Target: serine/threonine phosphatase stp from Bacillota.

Target sequence: MKYLCSYVTTAGAVRKVNQDSLFIISAEYQENEIIFAGVCDGVGGLSAGETASSYVCKRLTEWFSTTLADMLKSSRSALEIRSSLDEKLHELNDKINAYADANSMDMATTCTALLIIPSLGKMLVAHVGDTRLYRITDENVTLLTSDHSVVGKEVREGRLTEEMAEKDKRQNQLTNCIGAGMDDTSYDYSITDYSTGDCYMLCSDGFRKKLKPDDIAKTLAPSANNDEDAMKANLEMLRDKVLSLGEKDNISALMIKLY

Starting minibinder sequence: GVYVEAEVDDDGNLYLYAELVSPDGEEKLWFRLIMFNFAKDFEKPFDEEPYLYFALVFPDADSFYAIYISYEDGEVDVEVEEKPYSEL

Predicted starting complex, target first:
Amino acid sequence: MKYLCSYVTTAGAVRKVNQDSLFIISAEYQENEIIFAGVCDGVGGLSAGETASSYVCKRLTEWFSTTLADMLKSSRSALEIRSSLDEKLHELNDKINAYADANSMDMATTCTALLIIPSLGKMLVAHVGDTRLYRITDENVTLLTSDHSVVGKEVREGRLTEEMAEKDKRQNQLTNCIGAGMDDTSYDYSITDYSTGDCYMLCSDGFRKKLKPDDIAKTLAPSANNDEDAMKANLEMLRDKVLSLGEKDNISALMIKLY
Amino acid sequence: GVYVEAEVDDDGNLYLYAELVSPDGEEKLWFRLIMFNFAKDFEKPFDEEPYLYFALVFPDADSFYAIYISYEDGEVDVEVEEKPYSEL
């Protein structure tokens, strides 16, 4: 199994600093390529947000080559790998909170991460916050994550429609994240099959808030994205569309096509 | 042996490739990383070590190779150390 990838990330039209952080790391193991990718949307003033998001990205890439590598050599299950990743994310939460307390700061980040393990035939998703993971086929676009936001909760509980949520003043308010004094919270995980030929997109809310599902479906379809130059051009087209619609936040997306 | 190639592009993104080849040349393990906005976000975020840390190890090896990536004044630096597997 191989992959193509491309990305866009920018502070956007208004923000002075890009507080989003993204990574993709891959390795060959037992004649298979393991892929780990993530997006973290940092929150906090005075460099606090970009510090939190970059820290999580750094430590997750270290976990990939150290702890995960050891677990795969020891033939650990997908559930054991999920538990190890959950322990790592909670460790990072504790360290961010301790640092923030020591420095009288308010700092937080989201994290949405995708781990594809061909030797197990599984894809693990880890998610906290309102960054998103989409699966994109030529037939449909599926959101694989649920937003940990005030409006996301209200929609799931039937108190808002999705249209009402798009206009709600609370749309930037998180109900869960890494940092910001959060303690004893649960993160979301899934372990599912994956498909070669499909696309996966990780993104921050600045990339997707102004887009309709049809924008994503038509522009990022696998059949329209057959090399990394095409993928880049298509992501840039959507970034430019989002900017033209008045998006003021950081804008980030990372797209992967399996083949 | 261990080979590491690391570069930061004009946009500040880190591109890293690392491989480990067995003494007889018959086995190879590798990883590659793209960390976006690395140069802008590379700093000492928690009084901890100012580097990225990675490991390369063959199955059944008694040791692994630790790879340390640091960045200062527009330059990426790579250090490699062989360590006992128990430290992984």

All structures and outcomes here are computed rather than measured, with each binding change reflecting how a model rates that variant's predicted interface.

What happens when the starting binder receives D11G in a loop and I34T in strand 3?

Result: The pair is predicted to be tolerated, and the starting design remains the reference for comparison. Position 11 has no steady target contact with either residue. T34 gives up isoleucine's packing against target I24 but keeps the backbone hydrogen bond to it, while binder K44 gains a hydrogen bond to target S47.

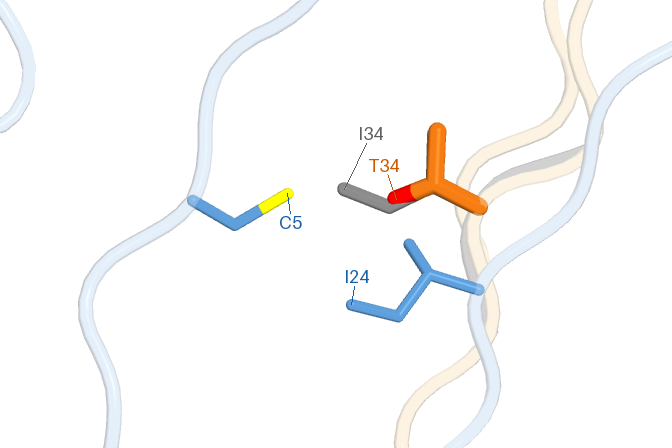
I34T near target C5 and I24, with the old side chain in gray, the new one in orange and target residues in blue. Each close-up shows one of several predicted models, with close polar atoms joined by dashes; some don't hold up in repeat predictions, and the text doesn't count them.

What if the same strand position changes alone, as I34L?

Result: Predicted binding is about the same, and the reference stays. Leucine also loses the packing against target I24 while preserving the backbone bond. Both candidates suggest that strand pairing matters more here than the exact side chain.

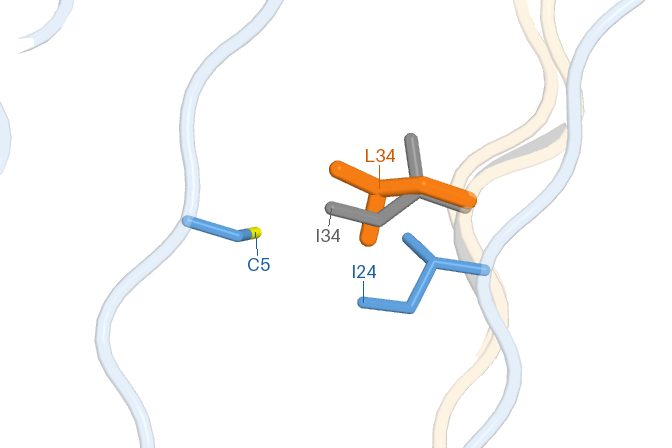
I34L beside target C5 and I24.

How does D41L, in the binder's first helix, fare?

Result: It is predicted to boost binding, and this candidate becomes the reference. Aspartate rested against target S54, whereas leucine reaches both S54 and K58. A nonpolar side chain may suit the hydrocarbon stem of that lysine. Contacts also shift elsewhere: binder F31 picks up target F64 and S65, binder R32 forms a salt bridge with target E228, and binder F36 leaves target F23.

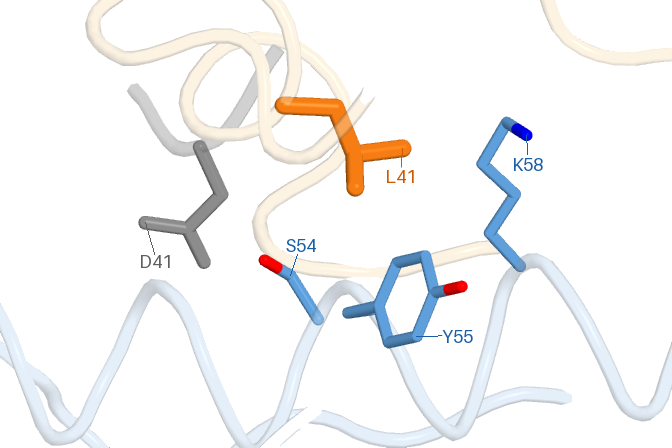
D41L with target S54, Y55 and K58, the old binder laid onto the new pose.

What does M35V do in strand 3?

Result: It brings a large predicted loss and is dropped. Methionine lay against K58 and T61 on a target helix, while valine only grazes target L22 and T61. The short, branched side chain probably cannot span the gap between the binder's strand and that helix.

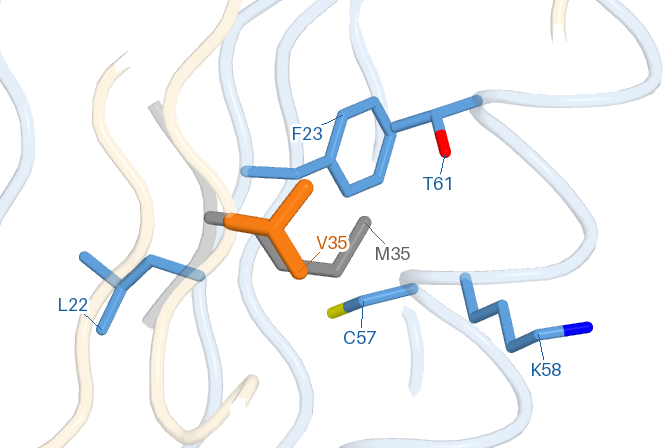
M35V among target L22, F23, C57, K58 and T61.

How about R32P, in the same strand?

Result: This change is predicted to be damaging, so R32 stays. Proline keeps a backbone hydrogen bond with target S26 and packs against it, but the salt bridge to target E228 disappears. Proline also lacks an amide hydrogen and restricts the backbone, which may make it a poor fit for a paired strand.

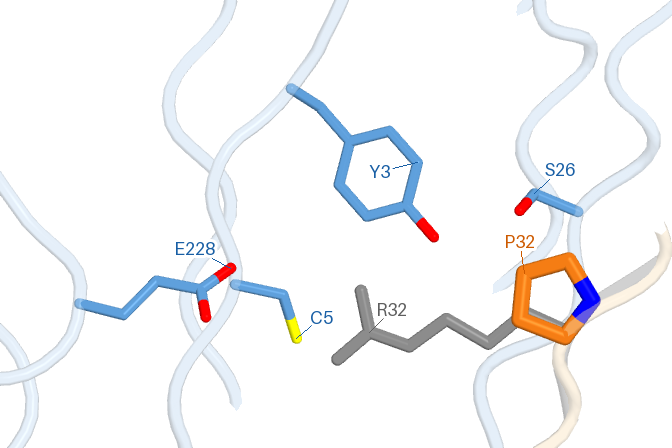
R32P with target Y3, C5, S26 and E228.

What follows from Y15L in strand 2?

Result: The change is predicted to diminish binding and is not kept. The binder's tyrosine made a hydrogen bond to target Y7, which leucine scarcely reaches, and binder I34 also loses its packing with target I24. Tyrosine's length and hydroxyl group appear useful here.

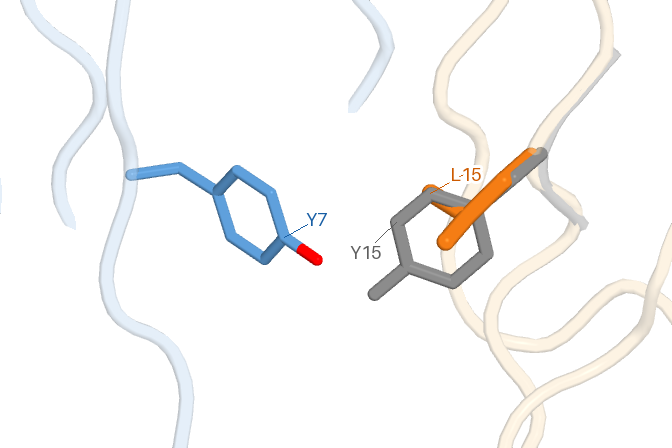
Y15L next to target Y7.

How does the interface respond to M35Q?

Result: There is a predicted loss, though smaller than with valine, and methionine stays. Glutamine touches target C57 in place of K58 and T61. Binder F36 gains contact with target S21, and binder R32 loses its salt bridge. Glutamine has roughly methionine's length but a polar tip, so this site seems to want both reach and hydrophobic character.

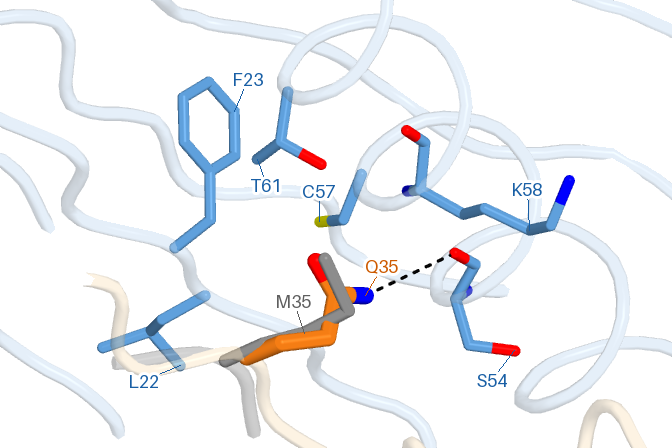
M35Q among target L22, F23, S54, C57, K58 and T61.

What is the effect of E27S in a binder loop?

Result: It is predicted to be neutral, leaving the reference as it is. Glutamate's hydrogen bond to target Y29 gives way to a glancing contact from serine. That bond may be worth little, as is common where water can replace a polar partner.

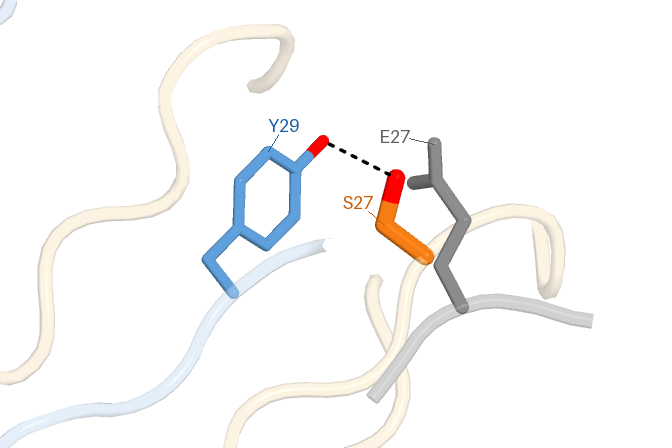
E27S beside target Y29.

What happens with F31Q in strand 3?

Result: Predicted binding hardly moves, and the change is not carried forward. Phenylalanine contacted target I25, A27, F64 and S65, of which glutamine keeps only A27. The binder also loses the R32 salt bridge, I34's contact with target Y7 and P59's packing with target Y29. The contacts do not explain why this costs so little.

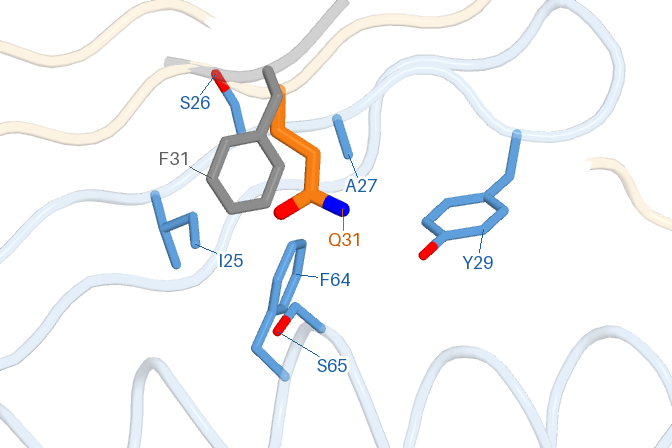
F31Q with target I25, S26, A27, Y29, F64 and S65.

How does L41H compare with the reference?

Result: Histidine is predicted to be damaging, and leucine is retained. It touches and hydrogen-bonds to target S54 but no longer packs against target K58, although binder E49 gains a backbone hydrogen bond to that lysine. The contacts that binder F31 and R32 acquired with D41L vanish too. Leucine now ranks above both aspartate and histidine, which points to a preference for nonpolar packing here.

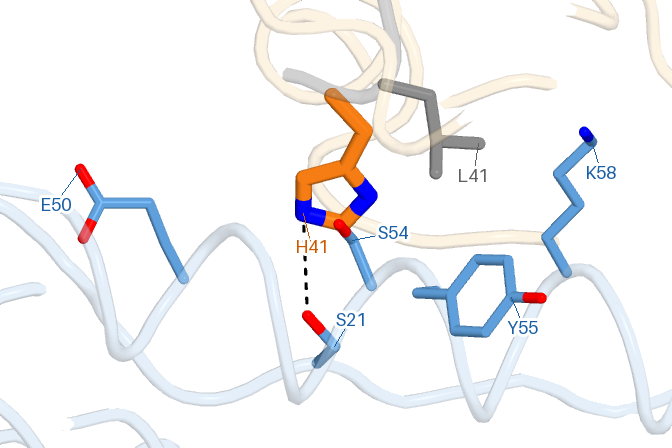
L41H near target S21, E50, S54, Y55 and K58.

What comes of combining L29H in strand 3 with F36M in the following loop?

Result: Together they are predicted to be tolerated, and the reference is unchanged. Binder position 29 trades packing against target Y29 for a hydrogen bond to target E28. M36 reproduces phenylalanine's contacts with target Y7, T9 and L22, including the backbone bond to L22, so those contacts do not seem to need a ring. Binder F31 loses target F64 and S65, and binder R32 loses its salt bridge.

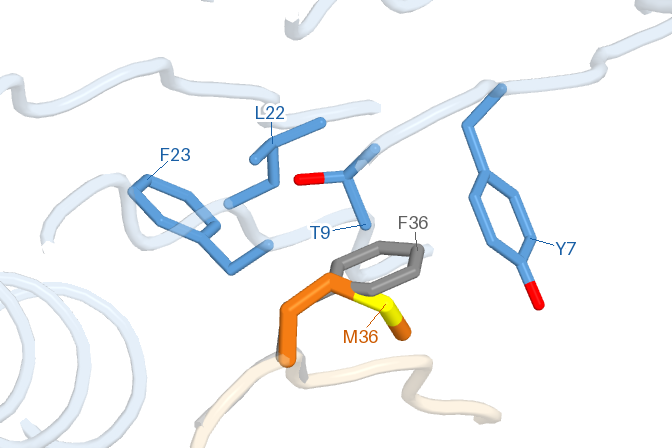
F36M with target Y7, T9, L22 and F23.

What does L52Y do in strand 4?

Result: This candidate shows a predicted loss and is set aside. Tyrosine keeps leucine's contact with target K58, adds one with target E62 and hydrogen-bonds to target T61. Meanwhile, the binder's neighbouring Y53 stops packing against E62. The larger ring may crowd this stretch of helix, offsetting its added contacts.

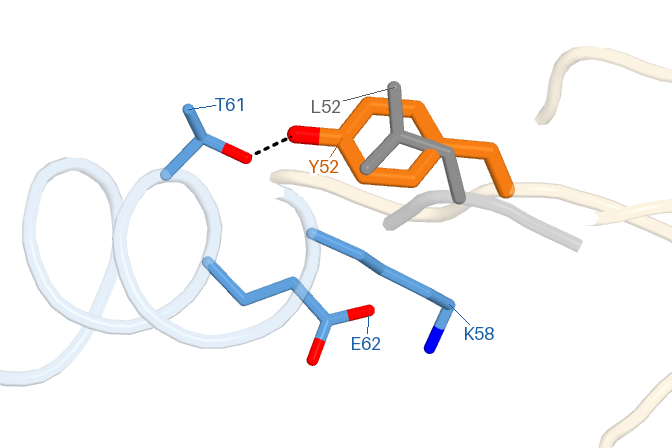
L52Y against target K58, T61 and E62.

How does R32K fare?

Result: Binding is predicted to stay level, and the reference keeps arginine. Lysine preserves the backbone bond with target S26 but makes no salt bridge to target E228, and binder L33 loses contact with target T61. Since the bridge seems dispensable, the loss with R32P more likely stems from proline's effect on the strand.

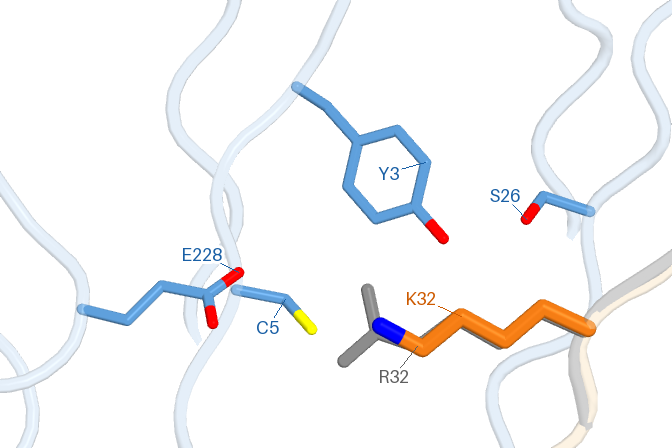
R32K with target Y3, C5, S26 and E228.

What happens when the loop after strand 3 takes F36T?

Result: The change is predicted to be advantageous and joins D41L in the new reference. Threonine maintains the packing with target Y7, T9 and L22 and the backbone bond to L22, and its side chain adds a hydrogen bond to the L22 backbone. That small hydroxyl may secure the end of the strand pairing in a way neither phenylalanine nor methionine can. The predicted gain comes even though binder F31 leaves target F64 and S65 and binder I34 stops packing against target I24.

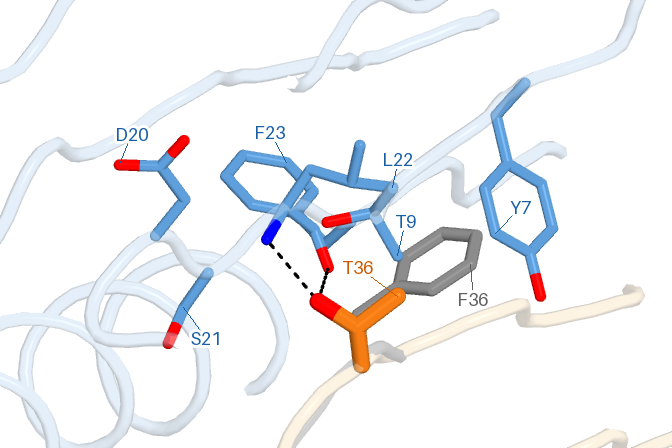
F36T among target Y7, T9, D20, S21, L22 and F23.

What about F31Y together with the loop change P59I?

Result: The pair makes no clear predicted difference and is not adopted. Y31 keeps target A27 and exchanges target I25 for F64 and S65. Like proline, I59 lies against target Y29 and hydrogen-bonds through its backbone to target K73. As with F31Q, binder position 31 looks accommodating.

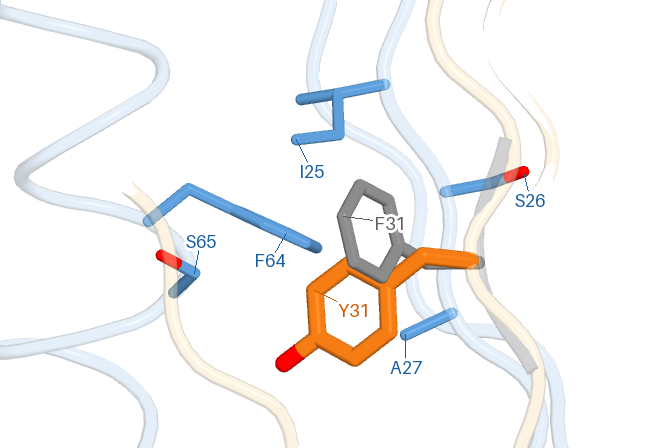
F31Y with target I25, S26, A27, F64 and S65.

How does W30F, in strand 3, affect the design?

Result: It is predicted to be tolerated, without replacing the reference. Phenylalanine retains the backbone bond and packing with target E28 but lacks tryptophan's side-chain hydrogen bond to E28 and its contact with target E33. Binder F31 and Y53 also lose packing with target A27 and E62, respectively. The backbone link appears to matter more than the tryptophan ring.

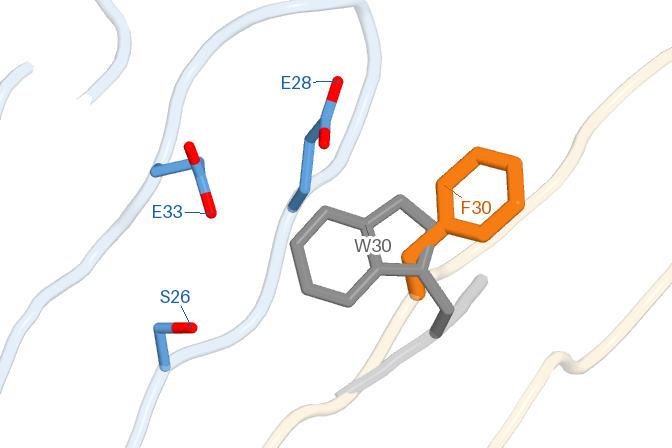
W30F beside target S26, E28 and E33.

What if W30I is paired with the loop change F46I?

Result: The combination yields a predicted gain and becomes the reference. I30 holds target E28 through packing and a backbone bond, losing the same tryptophan contacts as F30 did. I46 still meets target T51, Y55 and Y99 but no longer reaches K95, I96 or M107. Elsewhere, binder E27 gains packing with target Y29, and binder F31 regains target F64 and S65. Smaller side chains may let the binder settle more comfortably, but neither change is tested alone, so neither can take the credit.

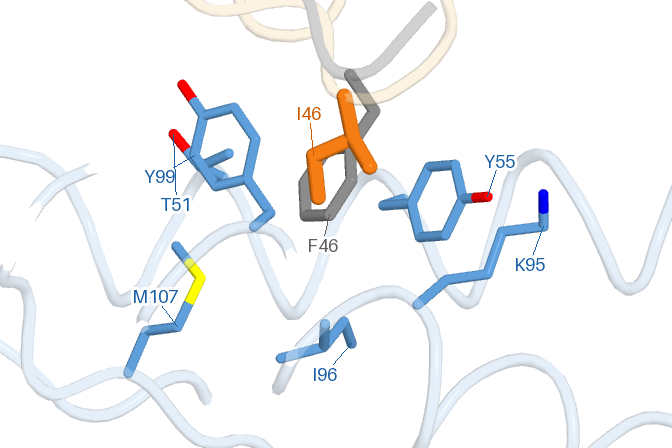
F46I with target T51, Y55, K95, I96, Y99 and M107.

Which candidate ranks highest overall?

The design carrying W30I, F36T, D41L and F46I does, with a large predicted gain over the start and a confidently modelled interface.

Its sequence: GVYVEAEVDDDGNLYLYAELVSPDGEEKLIFRLIMTNFAKLFEKPIDEEPYLYFALVFPDADSFYAIYISYEDGEVDVEVEEKPYSEL

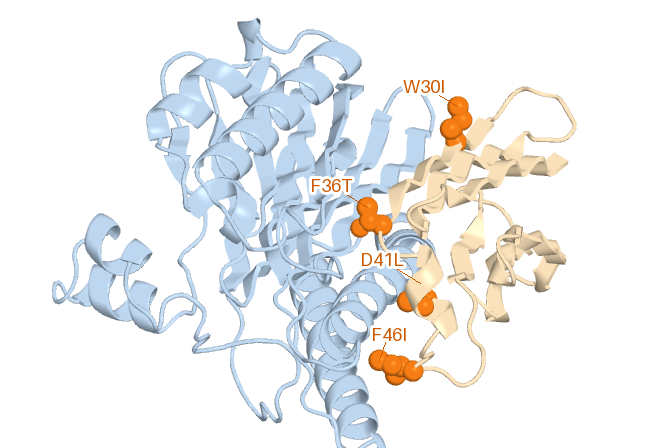
The whole final complex, with the target in pale blue, the binder in pale orange and side chains that differ from the start as orange spheres.

What does this target want from a binder?

The predictions favor a binder strand that pairs with the target's strand, with binder positions 30, 32, 34 and 36 making backbone hydrogen bonds to target E28, S26, I24 and L22, respectively. Side chains at 30, 32 and 34 have some latitude. At 36, threonine is preferred, probably because it both packs and hydrogen-bonds to the target backbone.

Against the target helix bearing S54, K58 and T61, the predictions favor nonpolar binder side chains of suitable size: a long methionine at 35 and leucines at 41 and 52. They also favor a tyrosine at binder position 15 that can hydrogen-bond to target Y7, and isoleucines at 30 and 46 as a pair. Binder positions 27 and 31 appear more forgiving.

The predictions argue against proline at binder position 32, leucine at 15, aspartate or histidine at 41, a bulky tyrosine at 52, and a polar or, above all, short side chain at 35.